# Side-chain swaps in a minibinder against a DUF982 protein

The target is a DUF982 domain-containing protein.

Target sequence: MDDKRFPSPLELRLTEAHTRRVATVWEAIECLQTQWPISTLPAYRAAMRACRDALDGLRPVSEARRAFRTAAREAGLLGAKAGPPARPVSQDINPRRTGAPATQSRSA

Starting binder: SSEREEIRRELKRAVRKMKRLRRSGGSRRDRILYRIYLKEFRYLLEEAAPYEDVRREAIEMLRED

This is the structural model for those sequences.
Amino acid sequence: MDDKRFPSPLELRLTEAHTRRVATVWEAIECLQTQWPISTLPAYRAAMRACRDALDGLRPVSEARRAFRTAAREAGLLGAKAGPPARPVSQDINPRRTGAPATQSRSA
Amino acid sequence: SSEREEIRRELKRAVRKMKRLRRSGGSRRDRILYRIYLKEFRYLLEEAAPYEDVRREAIEMLRED
């Protein structure tokens, strides 16, 4: 079973305080299937297709990584734009927050 | 056309993957992959709407096992 390692890992910001490092094509597929906030955006299907093709050895792993990064950017999961403020966000987070988007705590 | 042949190729690949994953049976990875290929198969059938023979061939291929 070959998970197909990326040339370099990709870091996703899942919440304001939580990131996930994705280092293989399999991890990317799992993330797309189980942790994606919006699976109806155009780049999602292209990324899933590129990643499963790469898992099978039918597409370069670097191409799958690029498609995955494009989908992650489209979904808003790439790159904190402003450096994190000195104020930690954890004081604003209840352990099991319901209905509150993580992006709102960014402005607090 | 080249579009028709590309869709035919992708449909057949999805069917072969689904059959293989069905036989290998059981692991979490295999169940995740099966669902992914099933979604892709359904999507490709819609894109194959202009090519009824391609659609019918793929459905028959899946049904054979």
């Amino acid at each position: 079973m070959d998970d197909k390692r990326f040339p370099s890992p990709l870091e996703l910001r899942l919440t304001e305080a939580h990131t996930r490092r994705v280092a293989t094509v399999w991890e990317a597929i799992e993330c797309l299937q189980t942790q994606w906030p919006i699976s109806t955006l155009p780049a999602y299907r292209a990324a899933m297709r590129a990643c499963r093709d790469a898992l099978d050895g039918l597409r370069p792993v670097s191409e799958a990584r690029r498609a995955f990064r494009t989908a992650a950017r489209e979904a808003g999961l790439l790159g904190a734009k402003a450096g994190p403020p000195a104020r930690p966000v954890s004081q604003d987070i209840n352990p099991r927050r319901t209905g509150a988007p993580a992006t709102q705590s960014r402005s607090a | 056309s080249s579009e028709r042949e590309e869709i035919r190729r992708e449909l057949k690949r999805a069917v072969r993957k689904m059959k293989r994953l069905r036989r290998s049976g059981g692991s979490r990875r295999d169940r995740i992959l099966y669902r992914i290929y099933l979604k892709e198969f359904r999507y490709l059938l819609e894109e194959a709407a202009p090519y009824e023979d391609v659609r019918r061939e793929a459905i028959e291929m899946l049904r054979e096992d």

Every structure here, and every gain, loss or tie, is a computed estimate rather than a measurement.

## Along the binder's second helix

Is it true that the binder variant R28->Y + I32->W + R35->K + Y43->W binds more poorly than the baseline, the best design so far? Yes, it is predicted to bind far more poorly, and the starting design stays. In the baseline, R28 forms a salt bridge with target E30, I32 packs against target W26 and Q33, R35 grazes target Q33, and Y43 rests on target R45. The variant cannot be placed reliably. Lost charge pairing or added bulk could be responsible, but no swap is isolated.

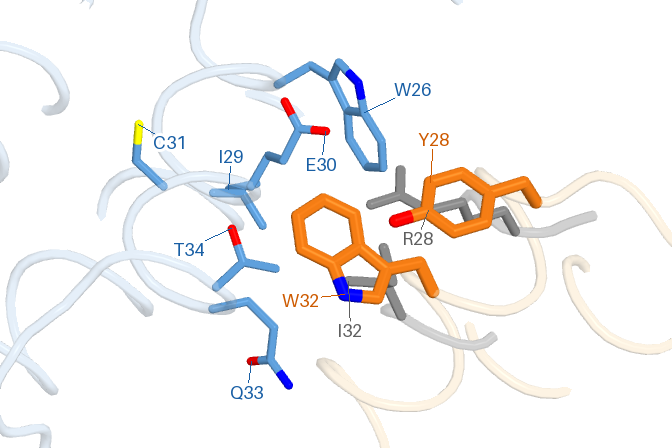
I32->W and R28->Y near target W26, E30 and Q33, with old side chains gray, new ones orange and target residues blue. Here and below, any dashes link polar atoms that lie close in one sampled model; some don't hold up in repeat predictions, and the text doesn't count them.

Would R29->Y hurt how the binder sticks? Yes, it is predicted to hurt badly, and it is dropped. Binder R29 pairs with target D3 and lies against target W26. Tyrosine has no positive charge to offer the aspartate, which may be why the model finds no dependable binding arrangement.

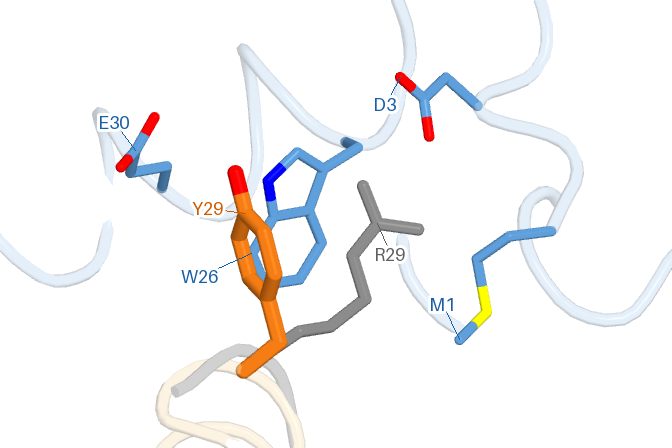
R29->Y, laid onto the earlier pose, near target M1, D3, W26 and E30.

How does A49->I alter the interaction? It enhances the predicted interaction, and this variant becomes the baseline. Binder position 49, at the end of the second helix, makes no lasting target contact with either side chain, so the contacts do not explain the gain.

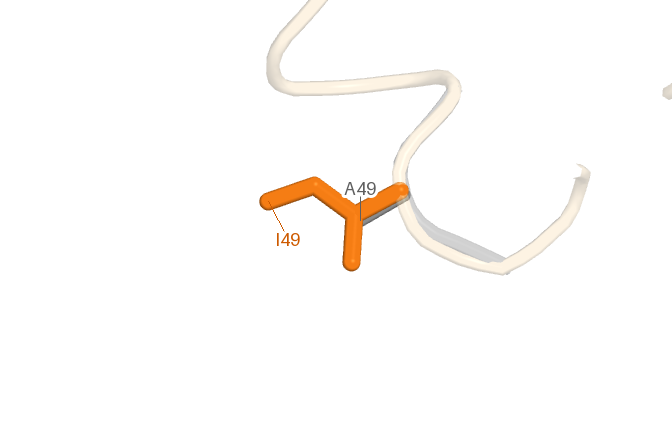
A49->I, with no target residue close enough to draw.

Would I36->V tighten or loosen the grip? It is predicted to tighten it, and the swap is carried forward. Binder I36 packs against target Q33 and M48; valine keeps both and adds target R52. Nearby, binder K39 gains a hydrogen bond to target Y44, and binder E40 now packs against target R49. Trimming one carbon may let the helix settle more snugly.

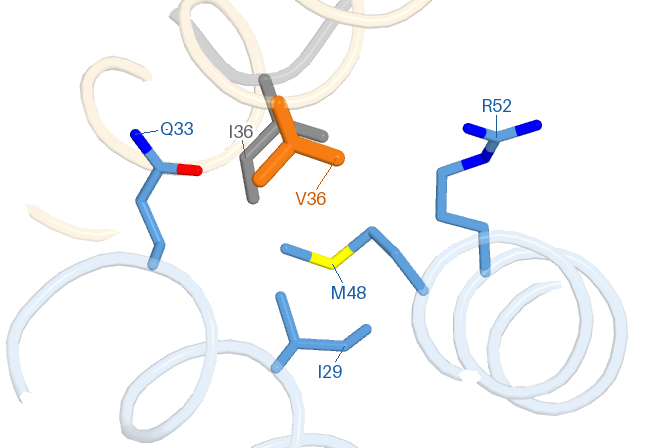
I36->V among target I29, Q33, M48 and R52.

## Position 29 and the loop after the second helix

Does R29->N bind more poorly than the baseline? Yes, far more poorly in the prediction, so arginine stays. Asparagine still touches target W26, but the salt bridge to target D3 is gone. A short, neutral polar group apparently cannot stand in for a long, charged one.

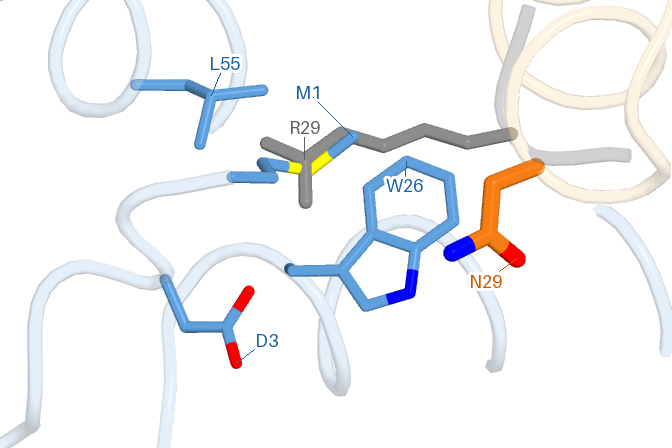
R29->N near target M1, D3, W26 and L55.

Would R29->L hurt binding? Yes, the predicted loss is large, and the baseline stands. Leucine also keeps the contact with target W26 while giving up target D3. Binder L33 picks up target I29, but binder I32 loses target W26 and binder K39 loses its hydrogen bond. Hydrophobic packing alone seems a poor replacement for the charge pair.

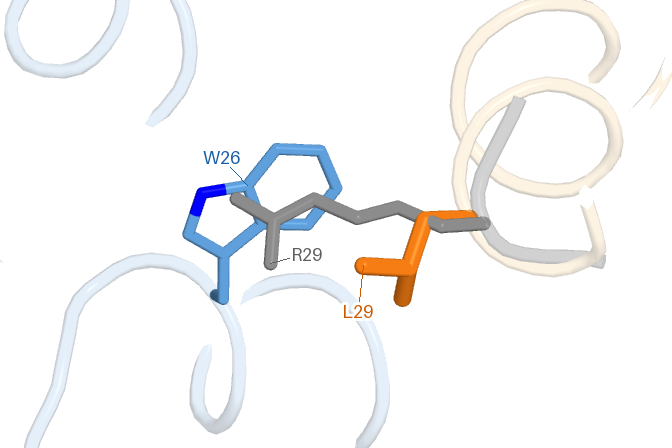
R29->L beside target W26.

What does P50->D do to the interaction? It leaves the predicted interaction about the same and is not adopted. This binder position lies in a loop, where neither the rigid proline nor the charged aspartate engages the target.

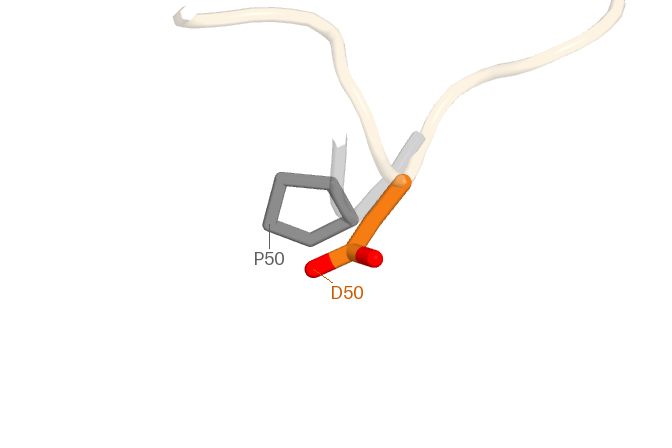
P50->D, with no target residue within drawing range.

## Across the first and second helices

Would K17->R + K39->D + E40->A + M61->L tighten or loosen the grip? The model says tighten, and all four swaps enter the baseline. On the first helix, binder R17 keeps lysine's salt bridge to target D56 and adds packing against it. On the second, D39 hydrogen-bonds to target Q33, where lysine reached target Y44. A40 gives up glutamate's salt bridges to target R45, R49 and R52, retaining only packing on R52. Position 61, on the third helix, stays clear of the target.

Elsewhere, binder R13 gains packing on target L58 and binder L33 on target I29, while binder E47 loses its bridge to target R45 and binder E10 comes near the like-charged target D53. Closer packing may outweigh the lost charge pairs, though no single swap can take the credit.

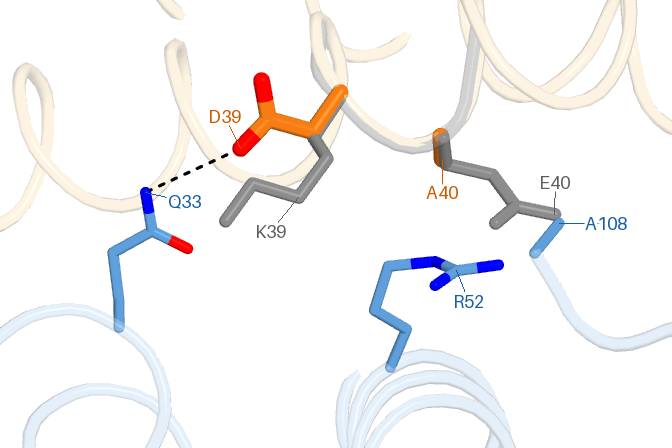
E40->A and K39->D near target Q33, R52 and A108.

Is R13->D + R17->Y + R29->Y + L44->I a poorer binder than the baseline? Yes, it is predicted to be much poorer and is discarded. Binder R13 bridges to target D53 and D56, R17 to target D56, and R29 to target D3, while L44 has no steady partner. The variant removes these positive charges, puts an acid where acids face it, and has no reliable placement. R29->Y was very costly alone, so the other swaps' shares are unknown.

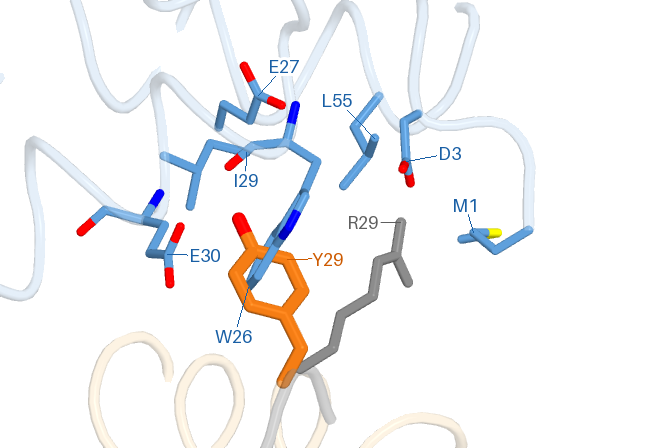
R29->Y, laid onto the earlier pose, near target M1, D3, W26 and L55.

Would R29->L + L33->E + Y43->R + L44->N hurt binding? Yes, severely according to the model, so the baseline holds. The binder docks differently, with none of these positions in steady contact. Besides losing R29, it puts a charge at position 33, where leucine nestles against target W26, I29 and L55. It also replaces the tyrosine resting on target R45 with a like charge. Any of these could contribute.

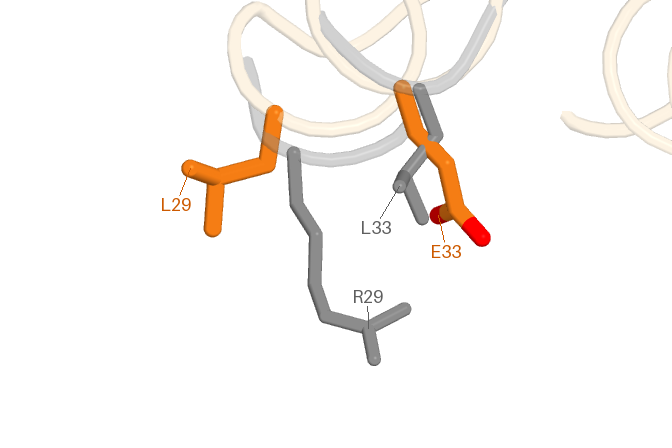
R29->L and L33->E, with no target residue near enough to show.

How does R20->E change the interaction? The predicted interaction is essentially unaltered, and R20 stays. This first-helix position on the binder has no persistent target contact before or after, which probably explains why reversing its charge matters so little.

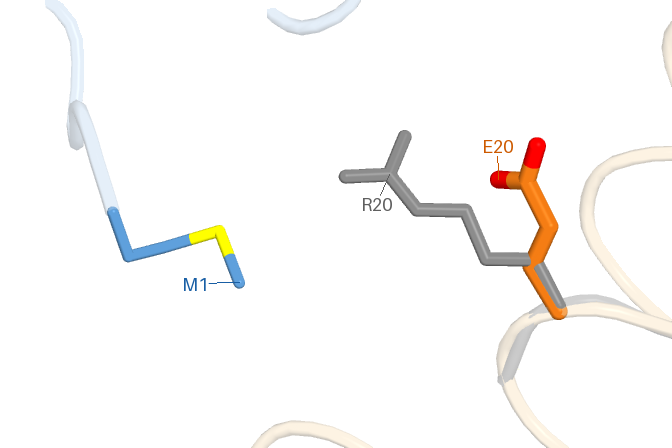
R20->E near target M1.

Would E6->K + I7->T + R20->A + A40->I tighten or loosen the grip? It is predicted to loosen it greatly and is set aside. Binder E6 forms a salt bridge with target R49, which lysine cannot do. Positions 7 and 20 have no steady contacts either way, and I40 packs on target R52 as alanine does. The charge reversal is a plausible cause, as is extra bulk at 40, but this variant cannot separate them.

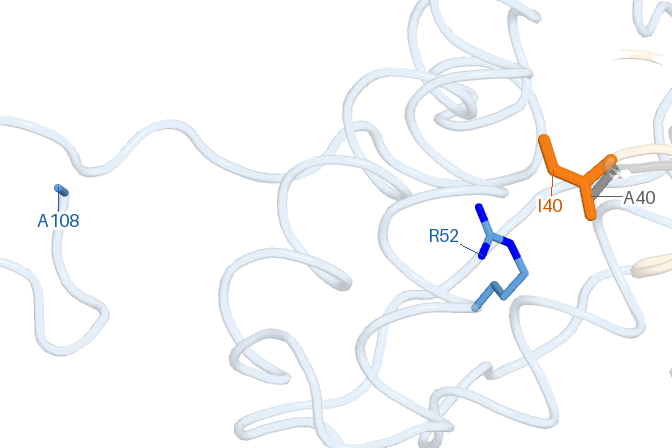
A40->I near target R52 and A108.

## The edges of the interface

Does D53->E on the binder weaken binding? No, predicted binding is comparable, and the baseline is unchanged. The swap lengthens an acidic side chain on the third helix, and neither version holds a target contact.

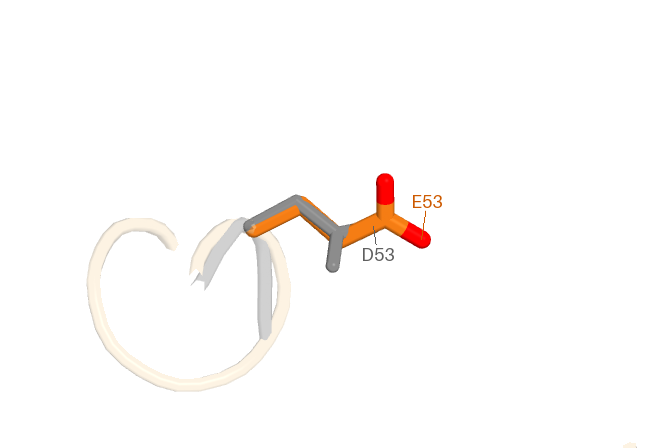
Binder D53->E, with no target residue close enough to draw.

Would L44->F hurt how the binder sticks? Probably not: the model shows no real effect, and leucine stays. The larger ring just brushes target R49 and R52, where leucine has no steady contact, and binder E10 gains a salt bridge with target R49. These additions bring no evident benefit.

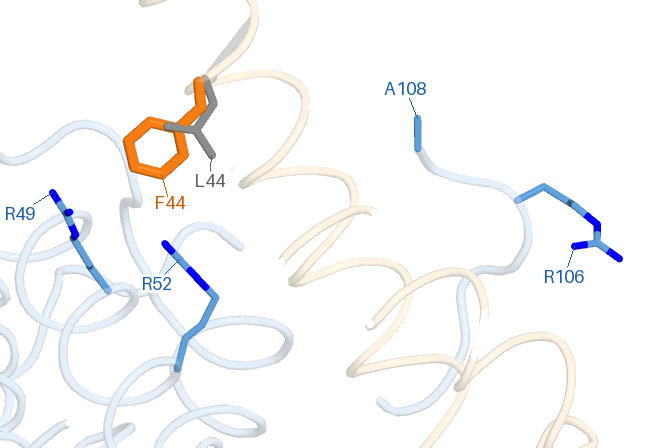
L44->F near target R49, R52, R106 and A108.

How does R29->A alter the interaction? It diminishes the predicted interaction and is not kept. Alanine still touches target W26 but loses arginine's packing on target M1 and its bridge to target D3. The binder shifts, with A40 leaving target R52 and E10 pairing with target R49. Every replacement tried at 29 removes the positive charge, the likely common cause; the contacts do not show why alanine costs less than the others.

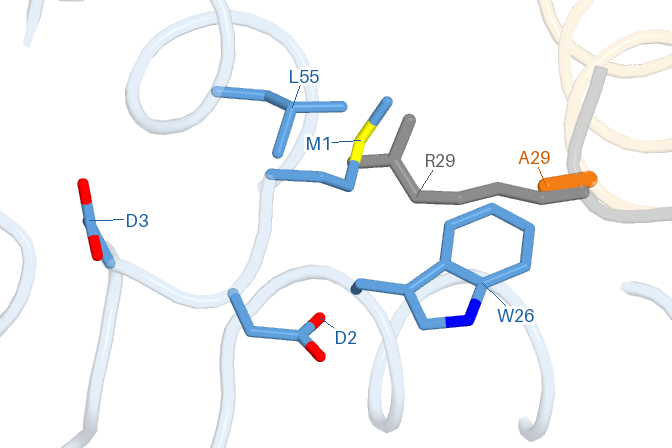
R29->A near target M1, D2, D3, W26 and L55.

Would E47->P tighten or loosen the grip? It is expected to loosen it, so the baseline remains. Binder position 47 has no steady target contact with either residue. It lies within the second helix, however, and proline lacks the backbone NH that helical hydrogen bonding needs, so the cost may come through the binder's shape.

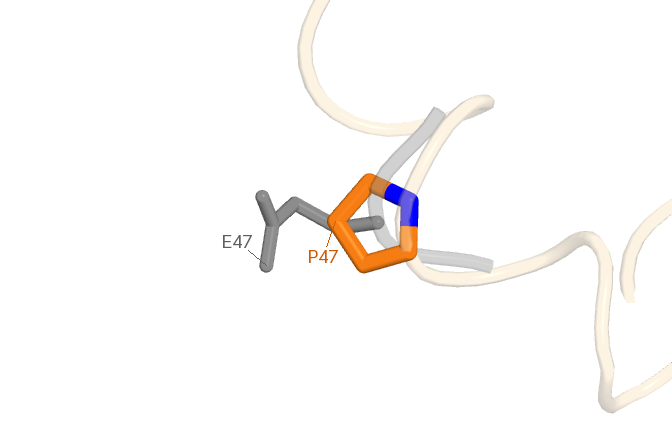
E47->P, with no target residue within drawing range.

Is E47->M a poorer binder than the baseline? No, the two are predicted to be comparable, and E47 stays. Methionine makes no steady target contact either, but it suits a helix. This suggests that proline's penalty comes from its backbone rather than from the lost charge.

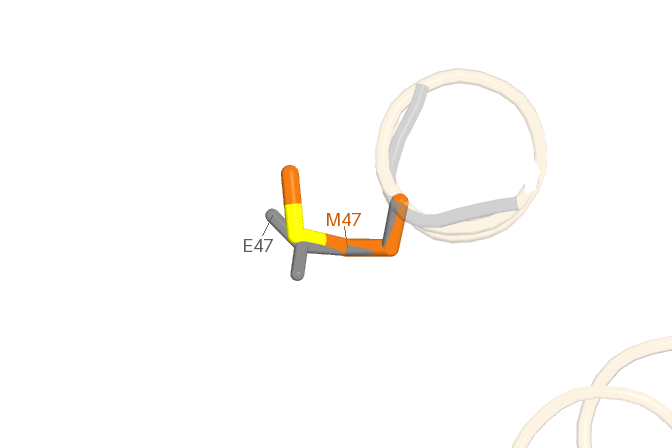
E47->M, with no target residue near enough to show.

## The face against target W26 and Q33

Would I7->V + I32->L + D39->H + E47->V hurt binding? Yes, the predicted drop is large, and the variant is dropped. Binder L32 keeps isoleucine's contacts with target W26 and Q33 but trades target T34 for E30. H39 loses aspartate's hydrogen bond to target Q33, while positions 7 and 47 remain uninvolved. Binder A40 also leaves target R52, although E10 gains a bridge to target R49. The fit around target Q33 may be sensitive, but no one swap can be blamed.

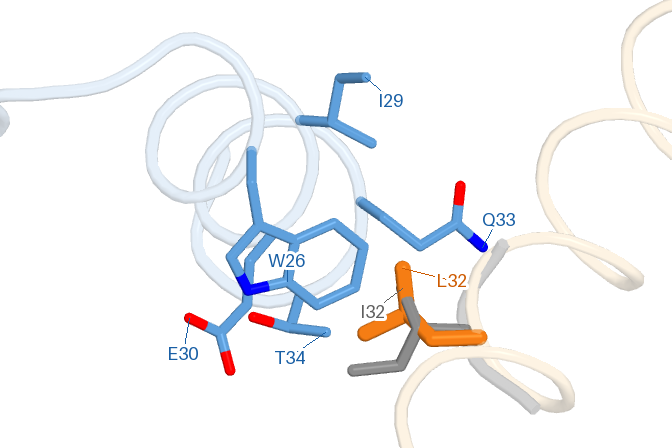
I32->L among target W26, I29, E30, Q33 and T34.

What does I32->Y + L33->V + Y37->K + L44->Y do to the interaction? It greatly diminishes the predicted interaction, leaving the baseline in place. Binder positions 32 and 33 lose their packing around target W26. K37 keeps neither tyrosine's packing on target R52 nor its hydrogen bond to target D56. The binder sits differently, with its Y44 against target P37, I38 and A75. Reshaping several central side chains together probably spoils the original fit.

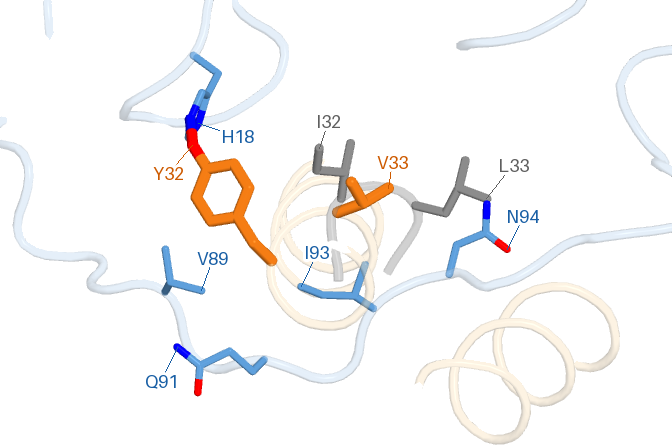
I32->Y and L33->V, with the old binder laid onto the new pose, near target H18, V89, Q91, I93 and N94.

## The whole interface

The best design carries K17->R + I36->V + K39->D + E40->A + A49->I + M61->L. It is predicted to bind far better than the start, with a confidently modelled interface.

Final binder: SSEREEIRRELKRAVRRMKRLRRSGGSRRDRILYRVYLDAFRYLLEEAIPYEDVRREAIELLRED

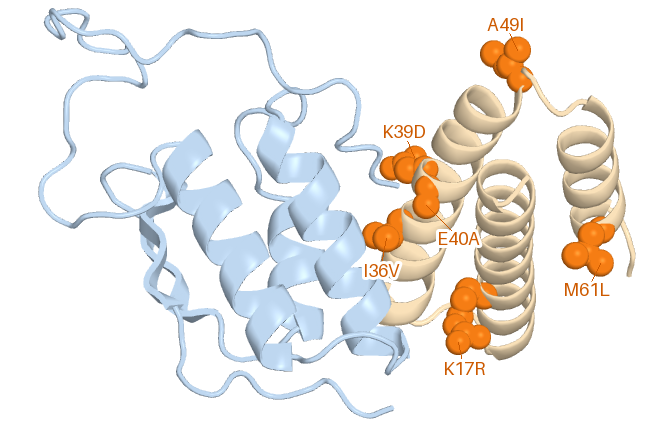
The final complex, with the target pale blue, the binder pale orange and side chains that differ from the start as orange spheres.

The predictions favor a hydrophobic strip on the binder's second helix. I32 and L33 cover target W26 and its neighbors, and the compact V36, preferred to isoleucine, fits among target I29, Q33, M48 and R52. Binder Y37 and A40 pack on target R52, Y43 lies on target R45, and D39 hydrogen-bonds to target Q33.

Around this strip, the predictions favor complementary charges. The clearest case is binder R29, facing target D3 and W26. Binder R13 and R17 meet the acidic patch at target D53 and D56, R28 pairs with target E30, and E6 with target R49, though the evidence for these comes from combined swaps.

The predictions argue against replacing R29 or putting proline at binder position 47. Less directly, they argue against a charge at 33, aromatic bulk at 32, and charge reversals at 6 or 13. Binder positions 20, 44, 50 and 53 tolerate the single swaps tried, without predicted gain.